# Mutating a minibinder against a Halobacteriales oxidoreductase

An aspartate on a short helix sits at the heart of this site on a molybdopterin-dependent oxidoreductase from Halobacteriales, amid hydrophobic side chains and more acidic ones. The 87-residue minibinder meets it with helices 1 and 3.

Target: MSDTDPATPRESPGRDVRIRGADERSLAAVLDRPDVSTVDRSVSYECLSEGRRNADWLGVPVADLVDAVEVPPATTHLVVESRDGYRSCVAVDEALEGLLALERDGAKLDHPRFLAPGIEGPRAVKDVAALTAVALDPDEDRSEYETSGSDSTDSE

Starting binder: SDEEIERILERLARLVPEAVEAIIRAGDREGLRAFMPLYERAARLFRRPLRGMSPKERRRVLFELRQILFEAYLLVRRALRAARRRR

Predicted complex (target, then binder):
């Protein structure tokens, strides 16, 4: 015996972002929690085509995303992965001040963007698909958790 | 780097008094029990002179401070949520 409720339409495709610790939650599930709400922040960011820009962002504090999952106490970094597989590894002390932005200047993003004070360029990841808590050893290089890009060029 | 260590130390210095007050006001015995060893770890690191540490020792201090900051943050957030739910 089964009752089938009508499916609730998805309002935003970006709500399927995965937040990973010892367990895993979707962004949609986190936003359903009564103690989580979106916030507005003015944040500048580097745009490849237009240089430094300021914008008003609406999003979820990364700290609230981390709170929503069971994360190892030894967590040192957060790996931010885009939908196309690009990965950036951000120290937890920087990431906890960050925002997973859903809107820019009042317009919905197709997919969320990661922003944090002091995080520039490739590490302000567009089109986020996942945030994953990781524990690096002191001797590990965070570049082992990142996709190669301009930050790992052969020029020195 | 020494700048990263100082940044984390500043965040802990702001967080710790608020955390202790929130945990005690909420009557959160589990939080206090978890917080005390964490505070003691942080205090030992604060007392170590940074001068004379090898680069390897500095990296280990930095990683331990990050772990302490993150654990303290989680305890504070849990205490604050518990206080709101009590009303």
């Amino acid at each position: 015996m089964s009752d089938t409720d009508p499916a609730t339409p998805r309002e935003s495709p970006g709500r399927d972002v995965r937040i990973r610790g010892a367990d895993e939650r979707s962004l949609a599930a986190v936003l359903d929690r009564p103690d989580v709400s979106t916030v507005d922040r003015s944040v500048s960011y580097e745009c490849l085509s237009e240089g430094r820009r300021n914008a008003d962002w609406l999003g979820v504090p990364v700290a609230d995303l981390v709170d929503a999952v069971e994360v190892p106490p030894a967590t040192t970094h957060l790996v931010v992965e885009s939908r196309d597989g690009y990965r950036s590894c951000v120290a937890v002390d920087e990431a906890l001040e960050g925002l997973l932005a859903l809107e820019r200047d009042g317009a919905k993003l197709d997919h969320p963007r990661f922003l944090a004070p002091g995080i520039e360029g490739p590490r302000a990841v567009k089109d986020v698909a996942a945030l994953t808590a990781v524990a690096l050893d002191p001797d590990e290089d965070r570049s082992e958790y990142e996709t190669s890009g301009s930050d790992s060029t052969d020029s020195e | 780097s020494d700048e990263e260590i100082e940044r984390i130390l500043e965040r802990l210095a702001r967080l710790v008094p608020e955390a202790v007050e929130a945990i005690i006001r909420a009557g959160d015995r589990e939080g206090l029990r978890a917080f005390m060893p964490l505070y003691e770890r942080a205090a030992r690191l604060f007392r170590r002179p940074l001068r004379g540490m090898s680069p390897k020792e500095r990296r280990r201090v930095l990683f331990e401070l990050r772990q302490i900051l993150f654990e303290a943050y989680l305890l504070v957030r849990r205490a604050l949520r518990a206080a709101r739910r009590r009303r």

All structures here are modelled, and every effect on binding is computed from them, not measured. Mutations are always in the binder. Each mutant is compared with the baseline, the best design up to that point.

## R78Q

Problem: What does removing a charge from helix 3 with R78Q do?

Solution: Predicted affinity holds level, and the baseline stays. Neither arginine nor glutamine keeps a lasting contact with the target, so there seems little to lose.

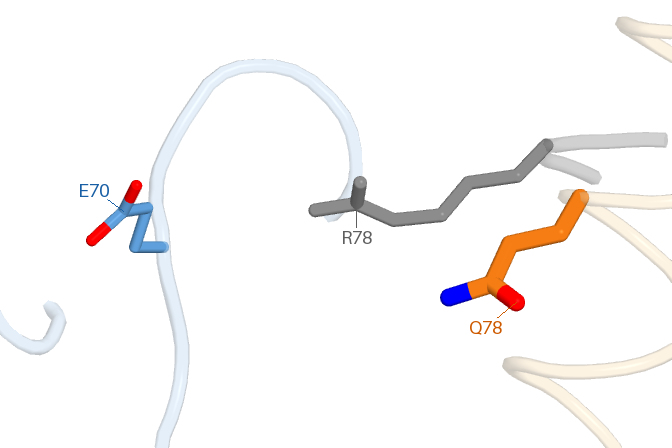
R78Q near target E70, with the old side chain gray, the new one orange and target residues blue. Only one of the repeated predictions is pictured each time, with dashes for its possible hydrogen bonds; a bond that most other predictions lack is treated as absent in the text.

## R77H

Problem: How does R77H, late in helix 3, fare?

Solution: It ranks about the same and is not kept. Arginine forms salt bridges with target D64 and D67. The shorter histidine hydrogen-bonds to D64 and touches target A63, which may compensate.

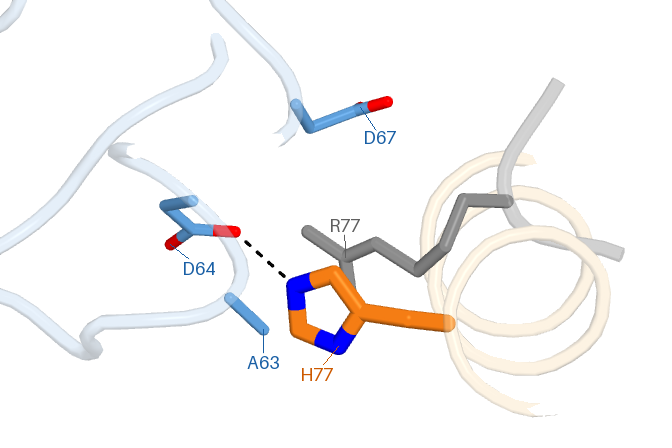
R77H with target A63, D64 and D67.

## F63P and F70A

Problem: What follows when F63P and F70A remove two rings from helix 3?

Solution: The predicted effect is neutral, so the baseline stands. F63 lies across target T76, H77 and L136 to P138, whereas proline reaches only P138. F70 nestles among target V66, V71, T75, V92 and L96, whereas alanine keeps only V92. New salt bridges appear from binder R78 and R81, but the contacts do not readily explain such tolerance.

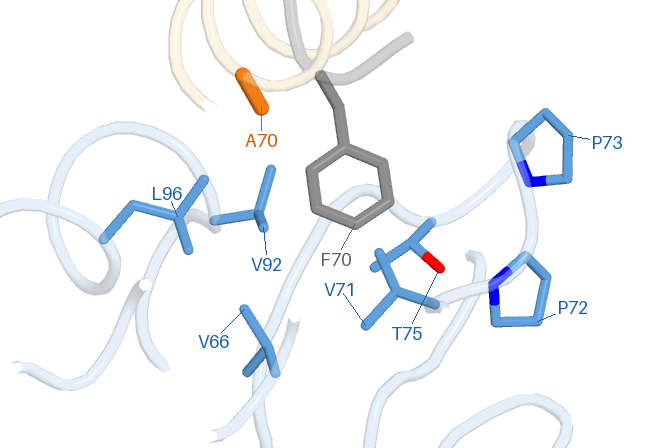
F70A with target V66, V71, T75, V92 and L96.

## F63Y and L69V

Problem: How do F63Y and L69V, both in helix 3, compare with the baseline?

Solution: They rank alongside it and are dropped. Tyrosine keeps target T76, D137 and P138 but loses H77 and L136. Valine, like leucine, rests against target D93, the central aspartate.

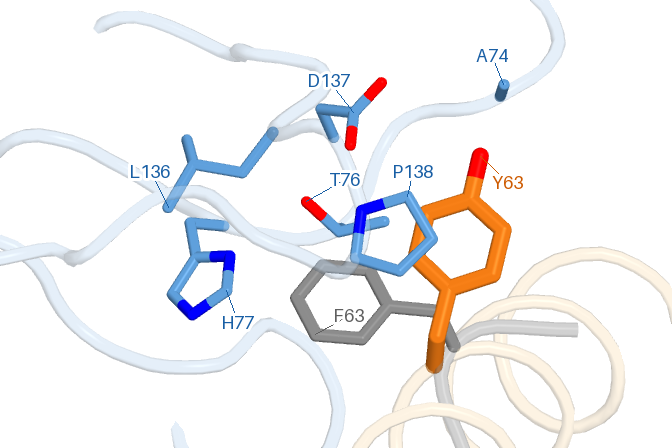
F63Y with target T76, H77 and L136 to P138.

## R7E and F63V

Problem: What comes of R7E in helix 1 together with F63V?

Solution: Predicted affinity is essentially unchanged, and neither is kept. R7 only grazes target D93 and E94, so the charge reversal removes little. Valine retains just target P138, again suggesting that position 63 can do without a ring.

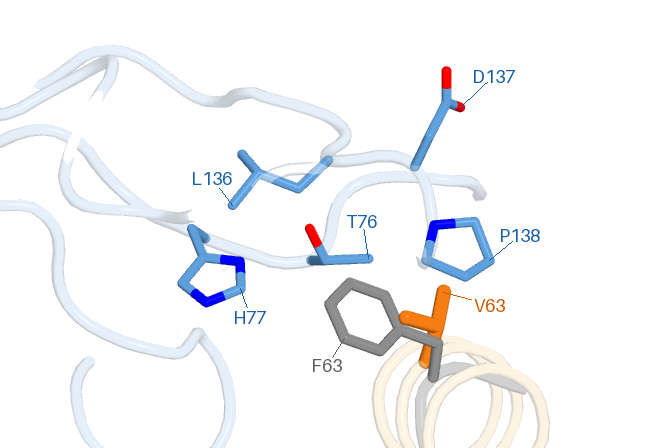
F63V with target T76, H77 and L136 to P138.

## R66N and Q67F

Problem: What happens with R66N and Q67F, neighbors in mid-helix 3?

Solution: The pair is computed to be unfavorable and is discarded. In the baseline, R66 touches target A91 and forms a salt bridge with D93, while Q67 skims target P73, A74 and T76. The mutant cannot be placed reliably on the target, so its contacts are unknown and neither mutation can be singled out.

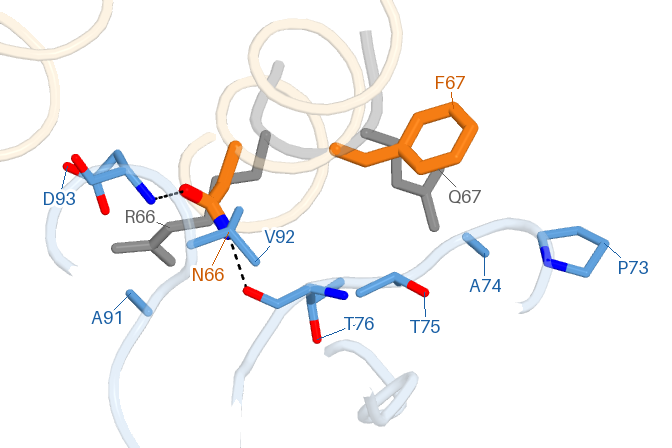
R66N and Q67F with target P73 to T76 and A91 to D93.

## F63Y and E71L

Problem: How does F63Y fare when paired with E71L?

Solution: No change in affinity is predicted, and the baseline remains. Tyrosine again covers target T76, D137 and P138. Leucine leans on target P73 just as glutamate does, so that contact apparently needs no charge.

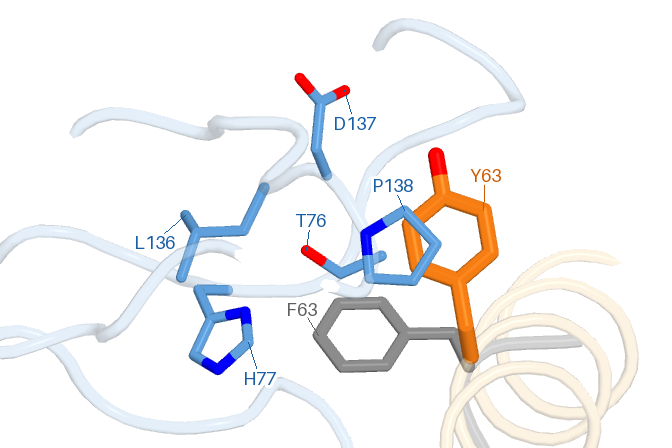
F63Y with target T76, H77 and L136 to P138.

## F63I and Q67W

Problem: What is the effect of F63I with Q67W, a helical turn apart?

Solution: The mutant ranks level and is set aside. Isoleucine keeps only target T76, while tryptophan spreads over target P73, A74 and T75. Loss and gain may cancel, and position 67 evidently has room for a ring.

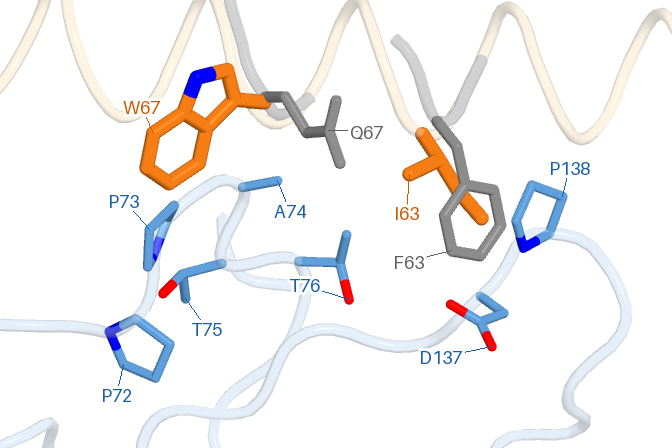
F63I and Q67W with target P72 to T76, D137 and P138.

## F63Y and Y73F

Problem: What if F63Y and Y73F add one hydroxyl to helix 3 and remove another?

Solution: Predicted affinity rises, and this mutant becomes the baseline. Y63 keeps all of phenylalanine's partners, and F73 still rests on target A63 and L96. Binder R66 also gains target T76. A plain ring may suit the nonpolar A63 and L96 better. Earlier F63Y pairs were neutral, which hints at Y73F, but neither mutation is tested alone.

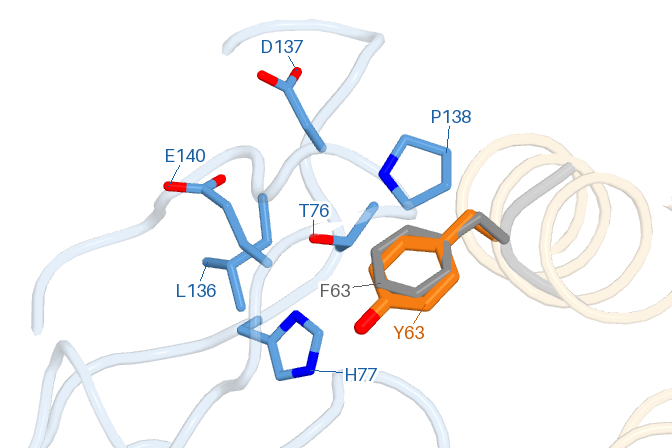
F63Y with target T76, H77, L136 to P138 and E140.

## L69Y

Problem: How does L69Y, a larger side chain in mid-helix 3, perform?

Solution: The mutant is expected to be a stronger binder, and L69Y is carried forward. Leucine touches only target D93, while tyrosine also reaches L96. Covering more of that hydrophobic side chain plausibly helps.

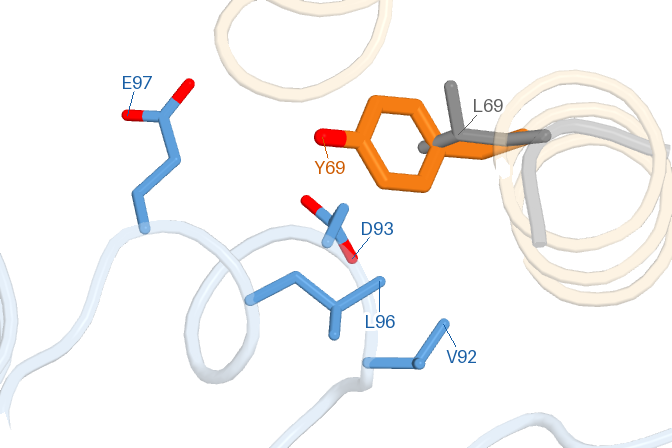
L69Y with target V92, D93, L96 and E97.

## Y69W and R81V

Problem: What do Y69W and R81V, near the end of helix 3, do together?

Solution: The predicted effect is negative, so both are dropped. Tryptophan adds target V92 to D93 and L96, but valine gives up the salt bridge to target D67. Binder R11 also loses its hydrogen bond to the D93 backbone. The bulkier ring, the lost charge or both could be responsible.

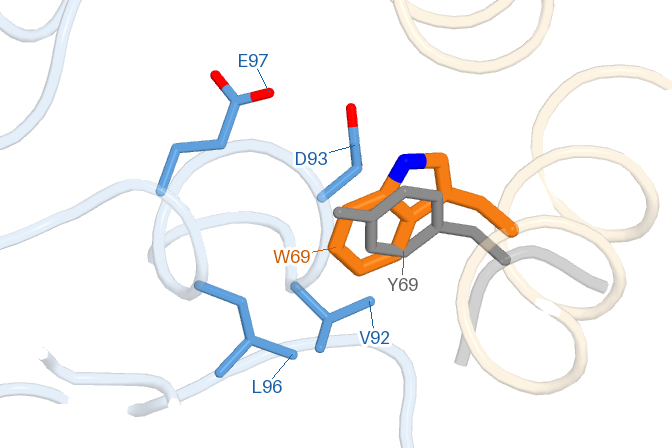
Y69W with target V92, D93, L96 and E97.

## R7Y

Problem: Does R7Y in helix 1 make a difference?

Solution: It ranks much the same and is not adopted. In this baseline R7 forms a salt bridge with target E94, whereas tyrosine merely brushes target D93. That bridge seems dispensable.

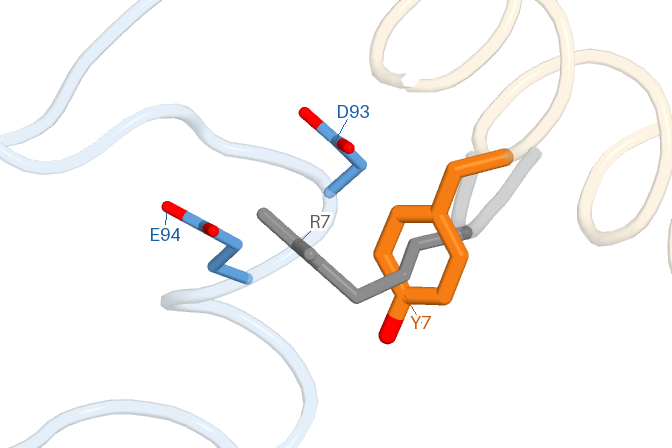
R7Y with target D93 and E94.

## Y69R and L74K

Problem: How does helix 3 respond to the added positive charges of Y69R and L74K?

Solution: Predicted affinity falls, and the baseline stays. Arginine forms salt bridges with target D93 and E97 but leaves L96. Lysine loses leucine's contact with target V71, and binder I8 and R11 loosen their hold on D93. Even on this acidic surface, charge may be a poor trade for hydrophobic contact.

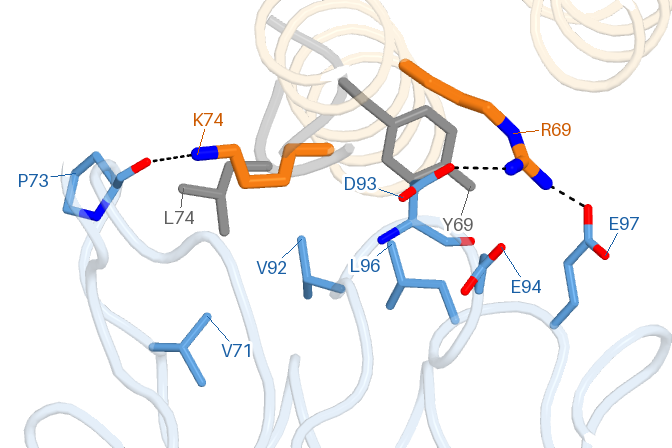
Y69R and L74K with target V71, P73, D93, L96 and E97.

## R60I and R66L

Problem: What results when R60I and R66L make helix 3 more hydrophobic?

Solution: Predicted affinity rises sharply, and both enter the baseline. Isoleucine keeps arginine's contact with target P138. L66 gives up target H77 and the D93 salt bridge, but fits against T76, A91, V92 and D93. Binder R7 now pairs with target D93, and binder K56 with target D139. Leucine may suit this partly nonpolar spot, though the two mutations are not separated.

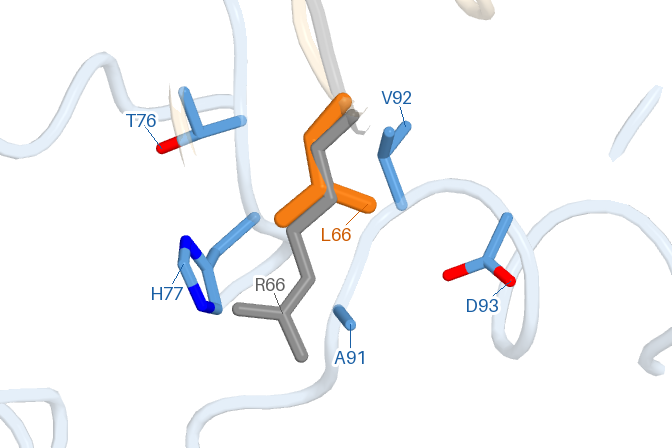
R66L with target T76, H77 and A91 to D93.

## R77K

Problem: What does the conservative swap R77K change?

Solution: Its computed effect is negligible, so R77 stays. Lysine keeps the salt bridge to target D64 and still touches D67, without pairing with its charge. As with histidine, that bridge appears optional.

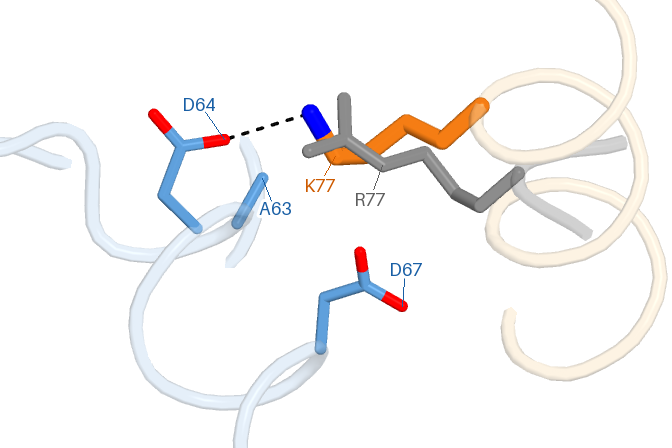
R77K with target A63, D64 and D67.

## Y39R and M53L

Problem: What about Y39R in helix 2 with M53L in the following loop?

Solution: The mutant ties in ranking and is not kept. Neither position engages the target consistently before or after, which fits the neutral result.

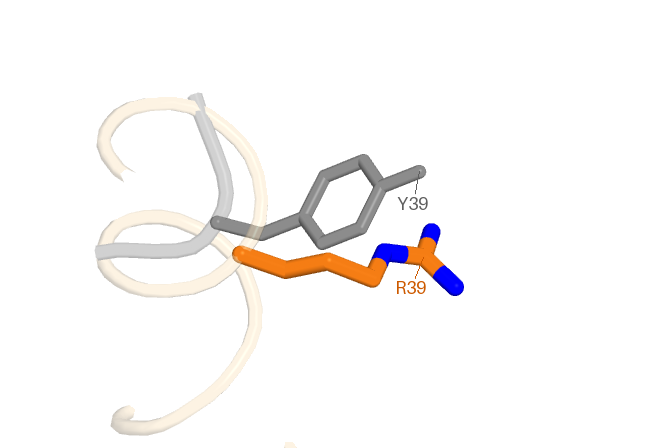
Y39R, with no target residue close enough to draw.

## F73E

Problem: How does F73E, an acid in place of a ring, fare?

Solution: The mutant is expected to be a weaker binder, and F73 stays. Glutamate touches target L96 but loses A63, and binder R77 loses target D67. A negative charge probably fits poorly on a nonpolar patch near target D64 and D67.

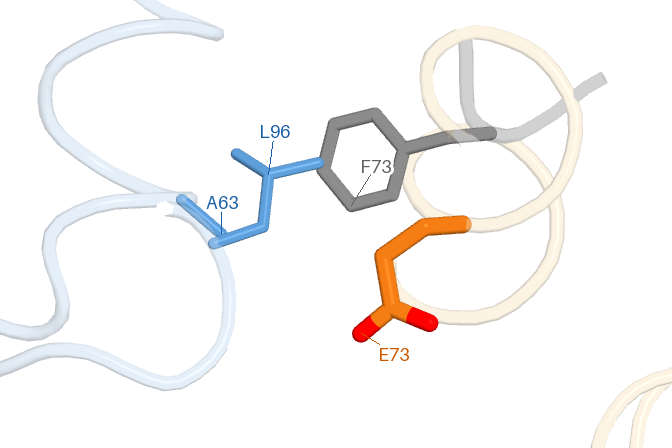
F73E with target A63 and L96.

## What the target wants

The best design carries R60I, F63Y, R66L, L69Y and Y73F. It ranks far above the start, with a confidently predicted interface.

Final binder: SDEEIERILERLARLVPEAVEAIIRAGDREGLRAFMPLYERAARLFRRPLRGMSPKERRIVLYELLQIYFEAFLLVRRALRAARRRR

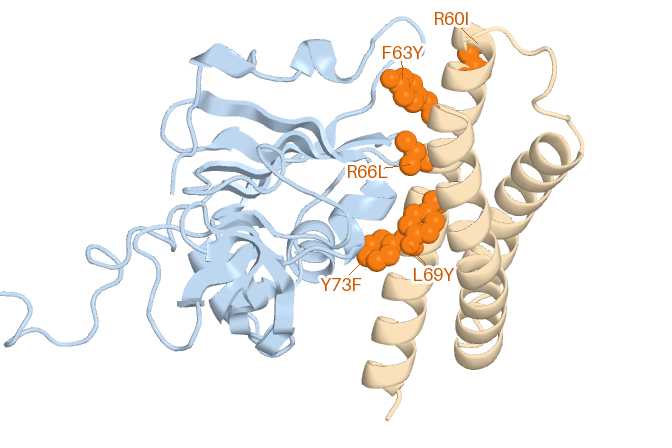
The final complex, with target pale blue, binder pale orange and mutated side chains as orange spheres.

The predictions favor a hydrophobic face on helix 3: leucine at 66 against target A91 and V92, tyrosine at 69 reaching target L96, and phenylalanine at 73 over target A63 and L96. Binder I60 and Y63 cover target P138, and binder F70 sits among the target's valines, though smaller residues are tolerated at 63 and 70. Only L69Y is shown to improve the prediction on its own.

Basic residues suit the rim. Binder R7 and R11 meet target D93, E94 and E97, binder K56 and R59 meet target D139 and D141, and binder R77 and R81 meet target D64 and D67. Positions 7 and 77 accept substitutes.

The predictions argue against an acid at 73, and against the pairs R66N with Q67F, Y69W with R81V, and Y69R with L74K. Overall they favor keeping the center of the interface uncharged and the positive charges at its edge.